Q: What surface does the binder cover on this target, an ADF-H domain-containing protein from Chytridiomycetes?

The target sequence is MIYMLKHSRKAKSNAALILKIDIQSLTVIKDQFFDDAALADIAEELPDSTPRFLVVSYEMKHRDGRISYPLVGIYYNPTGSSTNNRMLYASTSSHLFQKADITGKVFDVTDPEELTDEWMIQKLEASLTRP

The starting minibinder is SEEMELLDRMIAKFEELAKSASPKLRPIAERNLAEAYKIRASGSITAYDLAQFYAALFEVMFEMEEEANQ

Modelled complex:
């Protein structure tokens, strides 16, 4: 788990690491990894009724032509999730993203359809224009 | 109940960690075990209690993995 989190910080493409809590082992494990995928493709893999943690290296094209790869945390918490799952993931979320050094760029998503380039750019721009 | 089954899994995991954890981390596992045994004996557990136990499990397991990489 630590290795996966640390290597996500070095990605230079639209990369995403999806993590889940495995209830049998009680460990956070990789659910899936994408090594150059649109957010829409990532969204299609999100389950309807179970939370996930996402670590996304997003390819952001700036107005001056620069390209950067900000690391974004996403707590995916669909409305169909059980109370136990919601509480387990919520209590773990801040600890997980803190260990990944993702502070200030952690966003909540409840519906996979929210996960779009427009949404991501708006969230990232809002976090960058803060005083 | 589903909550008690999850608690029993957490207890088993804390028991495992208490055996294998370093002297730094073992007291954390043992404190959570003692509290988990109390709650199990009471027969009443909330989702909040489960979440707090899991947050502690996550921290111990993460720190153990970091220690192994040193």
């Amino acid at each position: 788990m630590i290795y996966m989190l640390k290597h996500s910080r070095k990605a230079k493409s639209n990369a995403a690491l999806i993590l889940k809590i495995d209830i049998q082992s009680l460990t956070v494990i990789k659910d899936q990894f994408f090594d150059d995928a649109a957010l829409a493709d990532i969204a299609e893999e999100l389950p309807d009724s179970t939370p996930r943690f996402l670590v996304v290296s997003y390819e952001m094209k700036h107005r001056d032509g620069r390209i950067s790869y900000p690391l974004v945390g996403i707590y995916y918490n669909p409305t169909g999730s059980s109370t136990n799952n919601r509480m387990l993931y919520a209590s773990t979320s801040s600890h997980l993203f803190q260990k990944a050094d993702i502070t200030g760029k952690v966003f909540d998503v409840t519906d996979p359809e929210e996960l779009t380039d427009e949404w991501m750019i708006q969230k990232l721009e809002a976090s960058l224009t803060r005083p | 109940s589903e909550e008690m089954e999850l608690l029993d899994r957490m207890i088993a995991k804390f028991e495992e960690l208490a055996k294998s954890a370093s002297p730094k981390l073992r007291p954390i596992a043992e404190r959570n075990l003692a509290e988990a045994y109390k709650i199990r004996a009471s027969g009443s557990i909330t989702a909040y209690d489960l979440a707090q136990f899991y947050a502690a499990l996550f921290e111990v397991m993460f720190e153990m993995e970091e220690e192994a990489n040193q």

A: It covers a helical face running from target T83 to K99, and the neighboring strands and loop from I21 to V28. The binder's third helix makes most of the contacts, with help from its first. All structures and outcomes here are predictions, and no experiment supports them.

Q: Take L50F, in the binder's third helix. The leucine only grazes target N84 and L88.

A: It ranks far lower than the start. F50 reaches target M87, but binder Y48 loses that residue, and E3 and A51 lose hydrogen bonds. The ring may disturb how the helix sits.

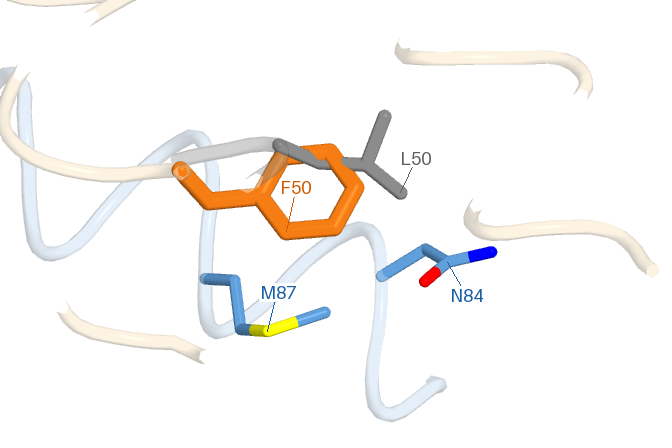
L50F is shown near target N84 and M87, with the old side chain gray, the new one orange and target residues blue. Only one of the repeated predictions is pictured each time, with dashes for its possible hydrogen bonds; the text counts only contacts that most of the models share.

Q: What about E3D+E59K? E3, in the first helix, hydrogen-bonds to target N84, while E59 bonds to target H95 and forms a salt bridge with K99.

A: The pair is strongly disfavored by the calculation. The shorter D3 hardly reaches N84. K59 still lies against H95, and binder E66 takes over the salt bridge. Either substitution could be responsible.

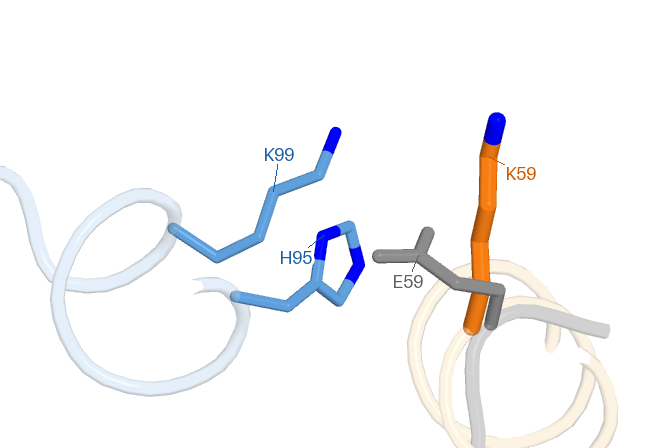
E59K is shown with target H95 and K99.

Q: And Y54N? This tyrosine, midway along the third helix, contacts target I21, L26, L88 and T92 and hydrogen-bonds to the L26 backbone.

A: It ranks higher and becomes the best design so far. N54 hydrogen-bonds to target S91, T92 and the backbone of L88. In the first helix, binder E2 and L6 now reach N84, and R9 reaches Q24. A small amide probably suits these hydroxyls and lets the binder settle differently, despite some lost contact with M87.

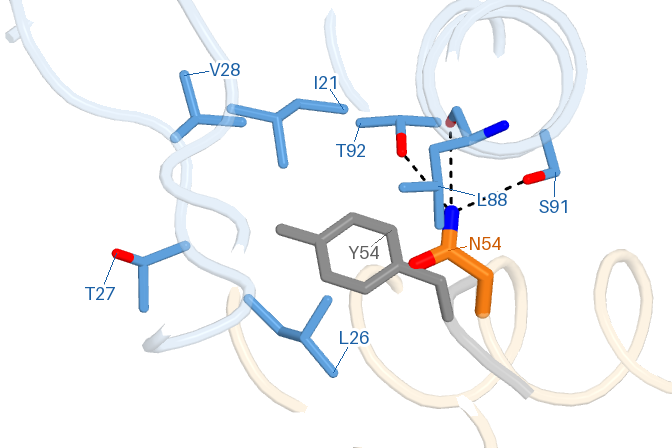
Y54N is shown with target I21, L26, T27, V28, L88, S91 and T92.

Q: Building on that, how does F58L+F62L+E66A fare? F58 now rests on target L26, T27, V28 and T92, F62 rests on H95, L96 and K99, and E66 pairs with K99.

A: It is far inferior by the score. L58 keeps only T92, L62 loses L96, and A66 has no steady partner. Reduced nonpolar coverage and the missing salt bridge may both matter.

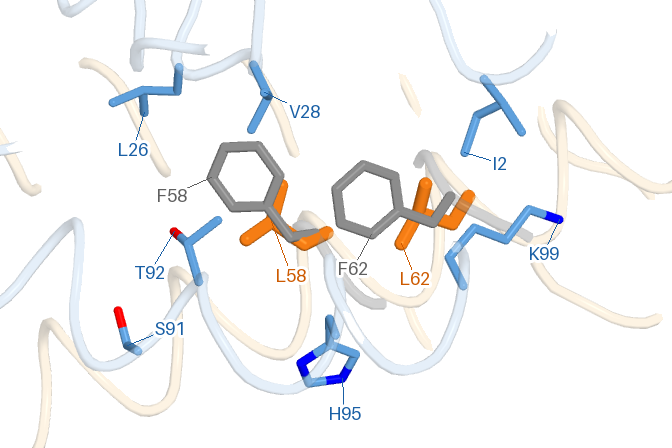
F62L and F58L are shown with target I2, L26, V28, S91, T92, H95 and K99.

Q: Consider E3K+R9K+A51I. E3 bonds to target N84, R9 lies against Q24, and A51 touches M87.

A: This candidate ranks much lower. Both lysines merely brush the target, I51 stays on M87, and binder K13 loses its hydrogen bond to the S25 backbone. A looser first helix is a plausible cause.

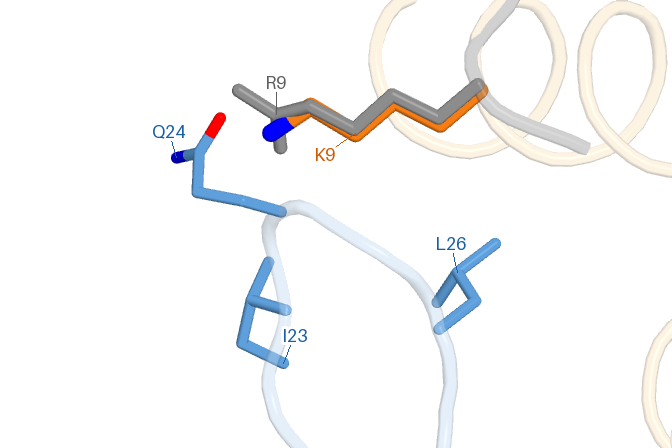
R9K is shown with target I23, Q24 and L26.

Q: What of E3L+R9V+L50T? E3 and R9 have those same partners, and L50 now touches target M87.

A: It is expected to hurt considerably. L3 rests on N84 without a hydrogen bond, V9 shifts to target L26, and T50 makes no lasting contact. Salt bridges to K99 also vanish, so the cost may be spread across the interface.

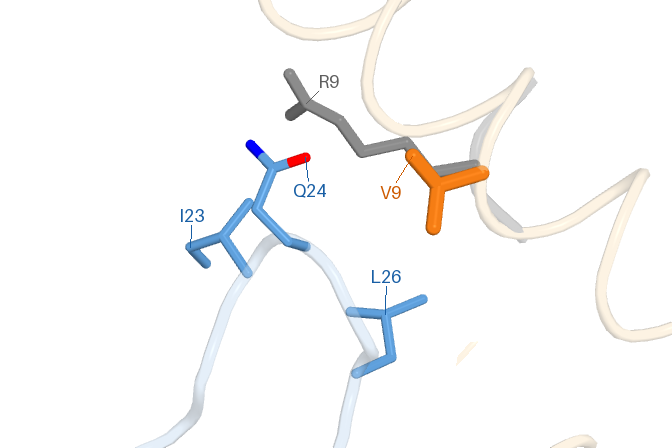
R9V is shown with target I23, Q24 and L26.

Q: How about L50F+E59Q, where L50 meets target M87 and E59 meets H95?

A: The calculation heavily disfavors it. F50 touches M87 and L88, and Q59 keeps H95, but binder E3 loses its bond to N84. That also happened with L50F alone, which suggests the ring fits poorly.

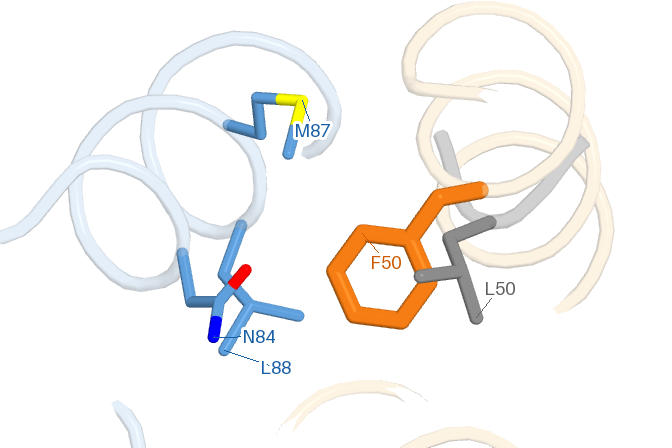
L50F is shown with target N84, M87 and L88.

Q: What does F58L do alone? The ring spans target L26, T27, V28 and T92.

A: It is inferior by the score. L58 holds only T92, and binder E3 and K13 lose their hydrogen bonds. Leucine seems too small to bridge the target's helix and strand.

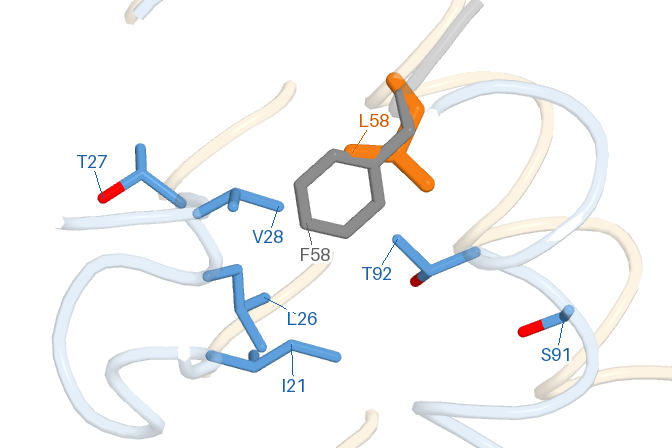
F58L is shown with target I21, L26, T27, V28, S91 and T92.

Q: Take E2R+F58Y+E59D. E2 hydrogen-bonds to target N84, F58 bridges that helix and strand, and E59 touches H95.

A: Together they rank far lower. R2 finds no steady partner. Y58 bonds to the L26 backbone and D59 to H95, but Y58 gives up its packing against L26 and T27. The new polar contacts apparently cannot offset the losses.

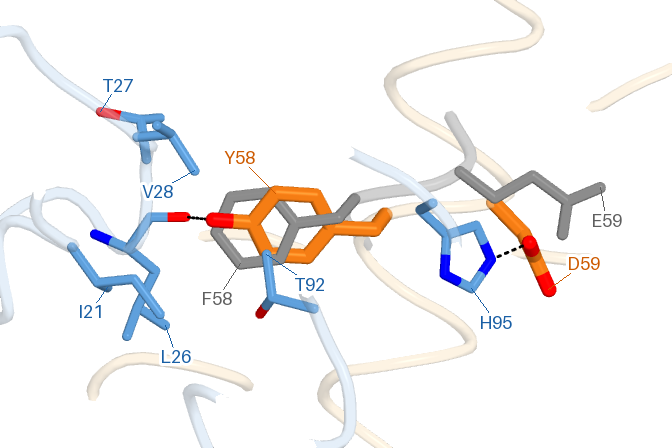
F58Y and E59D are shown with target I21, L26, T27, V28, T92 and H95.

Q: And A51Y+M61Q? A51 touches target M87, while M61 only skims L26 and T27.

A: The pair is favored by the calculation and is carried forward. Y51 spreads across M87, A90 and S91, and Q61 hydrogen-bonds to the L26 backbone. The ring probably covers more of the helix face while the amide satisfies an exposed strand edge, though their shares cannot be separated.

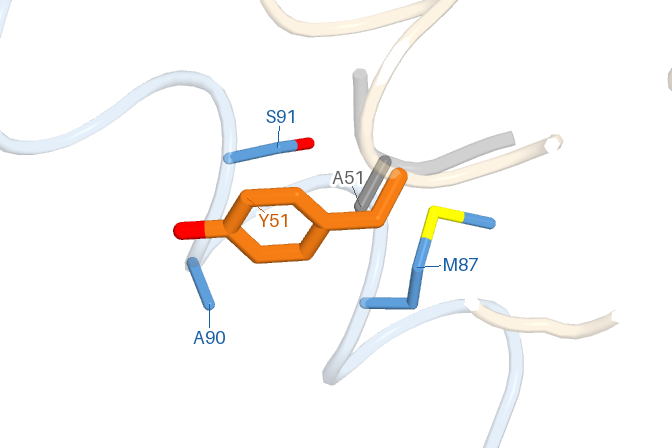
A51Y is shown with target M87, A90 and S91.

Q: From there, what does E59D do alone? E59 lies against target H95.

A: The ranking is about unchanged, and E59 stays. D59 adds a hydrogen bond to H95 and binder F58 gains contacts, but E3 and K13 lose their bonds. These shifts may cancel.

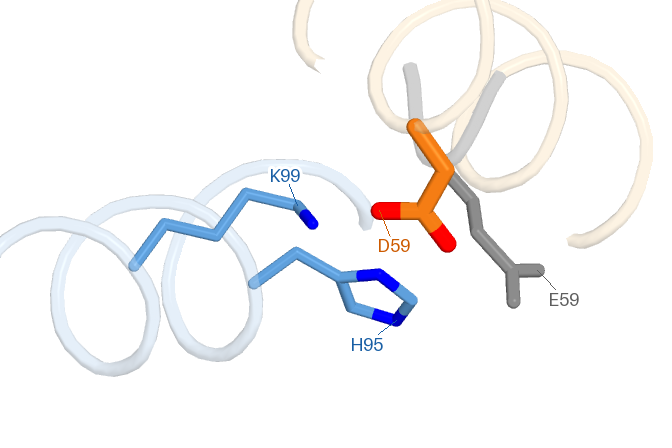
E59D is shown with target H95 and K99.

Q: Consider E3P+L50V+F58H. E3 bonds to target N84, L50 touches M87, and F58 covers L26 through V28 and T92.

A: By the score it is much inferior. P3 scarcely meets N84, though V50 keeps M87. H58 bonds to T92 but leaves the strand, and binder K13 and Q61 lose L26. A polar ring likely suits this patch poorly, and proline may contribute too.

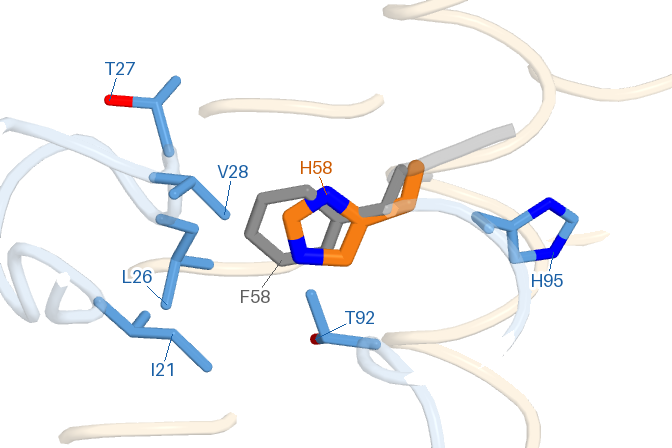
F58H is shown with target I21, L26, T27, V28, T92 and H95.

Q: What about F58Y alone, adding a hydroxyl to the ring that contacts target L26, T27, V28 and T92?

A: It is expected to hurt a great deal. Y58 retains only V28 and T92, and binder K13 loses S25 and L26. Taken with leucine and histidine, this suggests the site needs phenylalanine's size and its nonpolar edge.

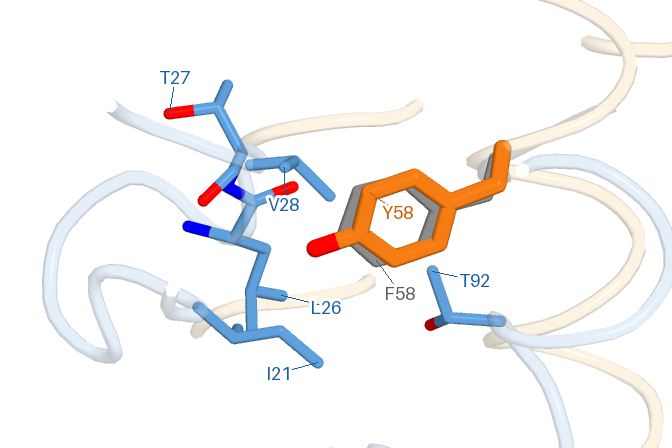
F58Y is shown with target I21, L26, T27, V28 and T92.

Q: And L57F? This third-helix leucine rests against target L26.

A: That ranks far lower. F57 hardly touches L26, while binder R9 loses I23 and K13 loses its bond to S25. The added bulk may push the first helix away from the target's loop.

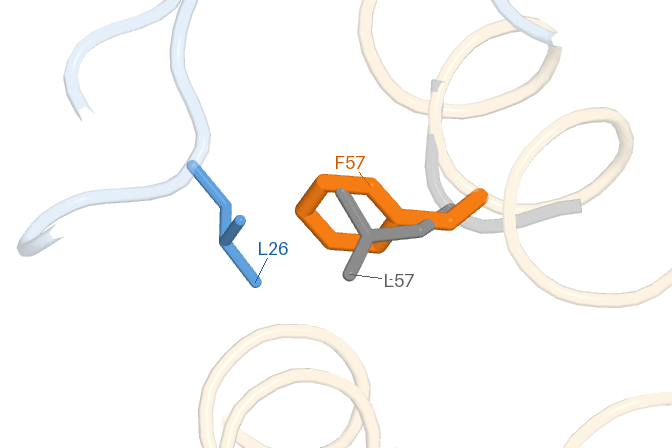
L57F is shown with target L26.

Q: How does E3Q+L6A fare? E3 bonds to target N84, and L6 lightly brushes M87 and L88.

A: It is sharply disfavored. Neither new residue holds a steady contact, and binder M10 loses target L26. Perhaps the first helix relies on the acid, on the leucine's bulk, or on both.

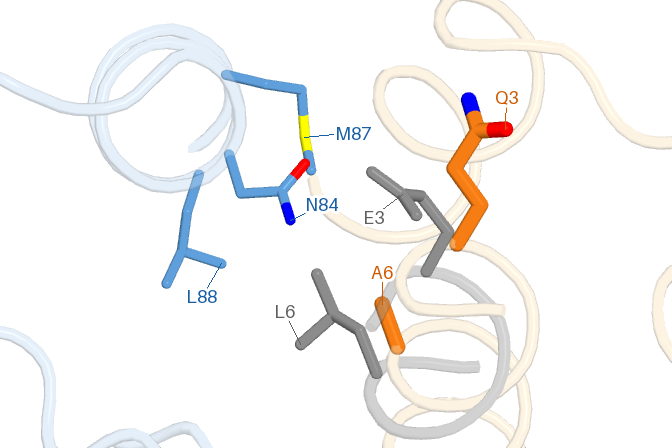
L6A and E3Q are shown with target N84, M87 and L88.

Q: Take A47Q+A55S+E59K, along the third helix. A47 grazes target M87, A55 grazes S91, and E59 touches H95.

A: It is superior by the score and becomes the best design so far. Q47 lies against T83 and hydrogen-bonds to N84. S55 meets S91 and bonds to H95, which K59 also touches. Giving the alanine positions polar partners probably helps, though no substitution is isolated. E59K also appeared in a much lower-ranked pair, so its effect is uncertain.

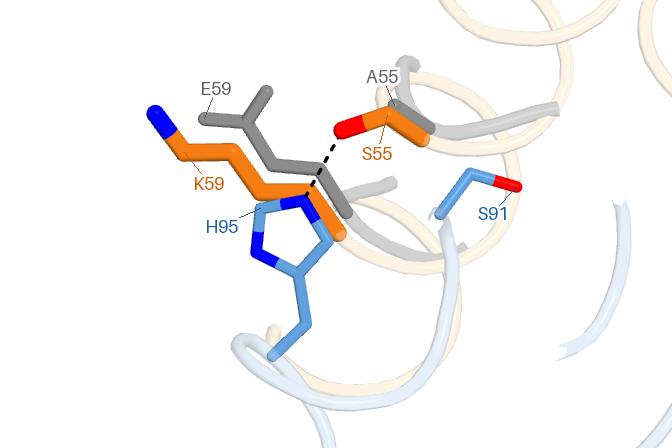
A55S and E59K are shown with target S91 and H95.

Q: What about R9I+M10I on that design? R9 touches target I23 and bonds to Q24, and M10 touches L26.

A: It ranks about level and is not kept. Both isoleucines rest on L26, so nonpolar contact may compensate for the lost loop contacts.

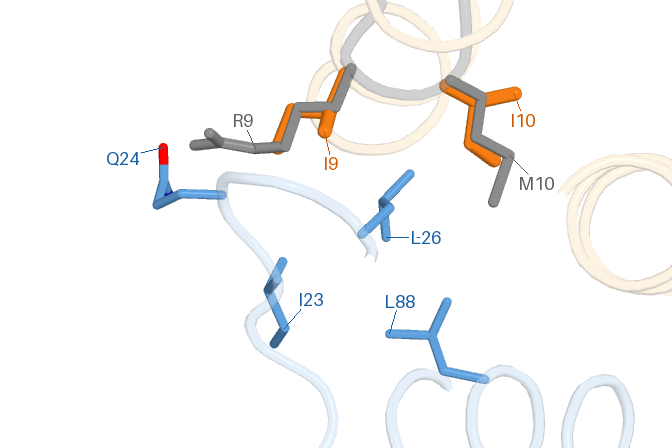
R9I and M10I are shown with target I23, Q24, L26 and L88.

Q: And Q47F+L57F+E66V? Q47 touches target T83 and bonds to N84, L57 meets L26, and E66 pairs with K99.

A: The calculation disfavors it by a wide margin. F47 covers T83 and N84 without the hydrogen bond, and F57 and V66 lack steady contacts. L57F was costly alone, so it likely explains at least part of the drop.

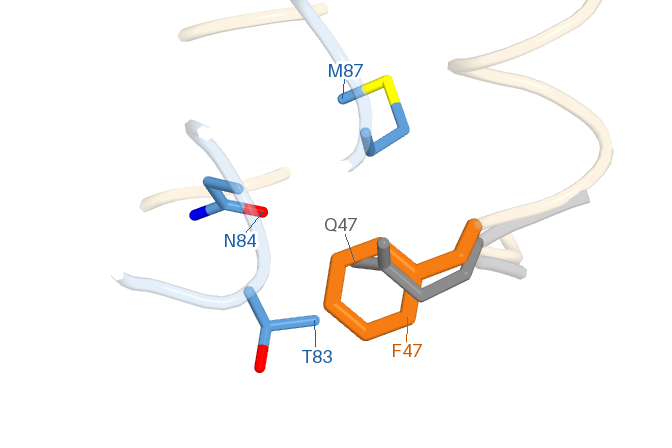
Q47F is shown with target T83, N84 and M87.

Q: Which design is best overall?

A: The one carrying A47Q+A51Y+Y54N+A55S+E59K+M61Q. It ranks far higher than the start, and its interface is predicted with confidence.

Its sequence is SEEMELLDRMIAKFEELAKSASPKLRPIAERNLAEAYKIRASGSITQYDLYQFNSALFKVQFEMEEEANQ

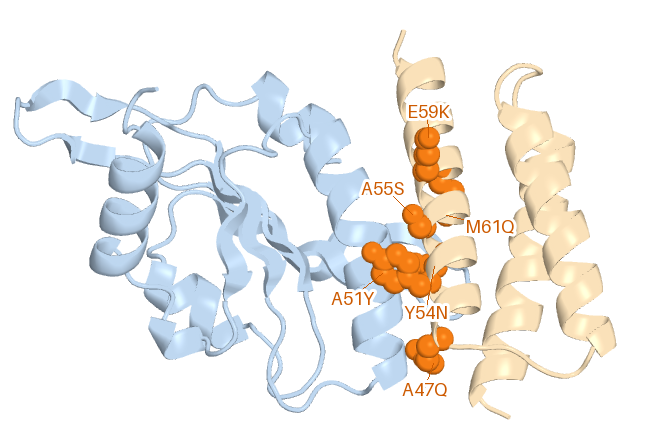
The whole final complex is shown with the target pale blue, the binder pale orange and side chains that differ from the start as orange spheres.

Q: What does this target want from a binder?

A: The predictions favor a nonpolar center with well-placed polar partners. Binder F58 bridges the target's strand and T92, with L57 on L26 and F62 reaching V28, H95 and L96. A small amide at 54 suits target S91, T92 and the L88 backbone, the clearest gain from a single substitution.

Favored in combination are Y51 over target M87, Q61 at the L26 backbone, Q47 at N84 and S55 at H95. The best design also keeps binder E2 and E3 on N84, K13 on the S25 backbone and E66 opposite K99, although these are not tested individually. Binder positions 9, 10 and 59 tolerate some variation.

The predictions argue against phenylalanine at 50 or 57, a smaller or more polar residue at 58, and changes that loosen the first helix's hold on target N84 and S25.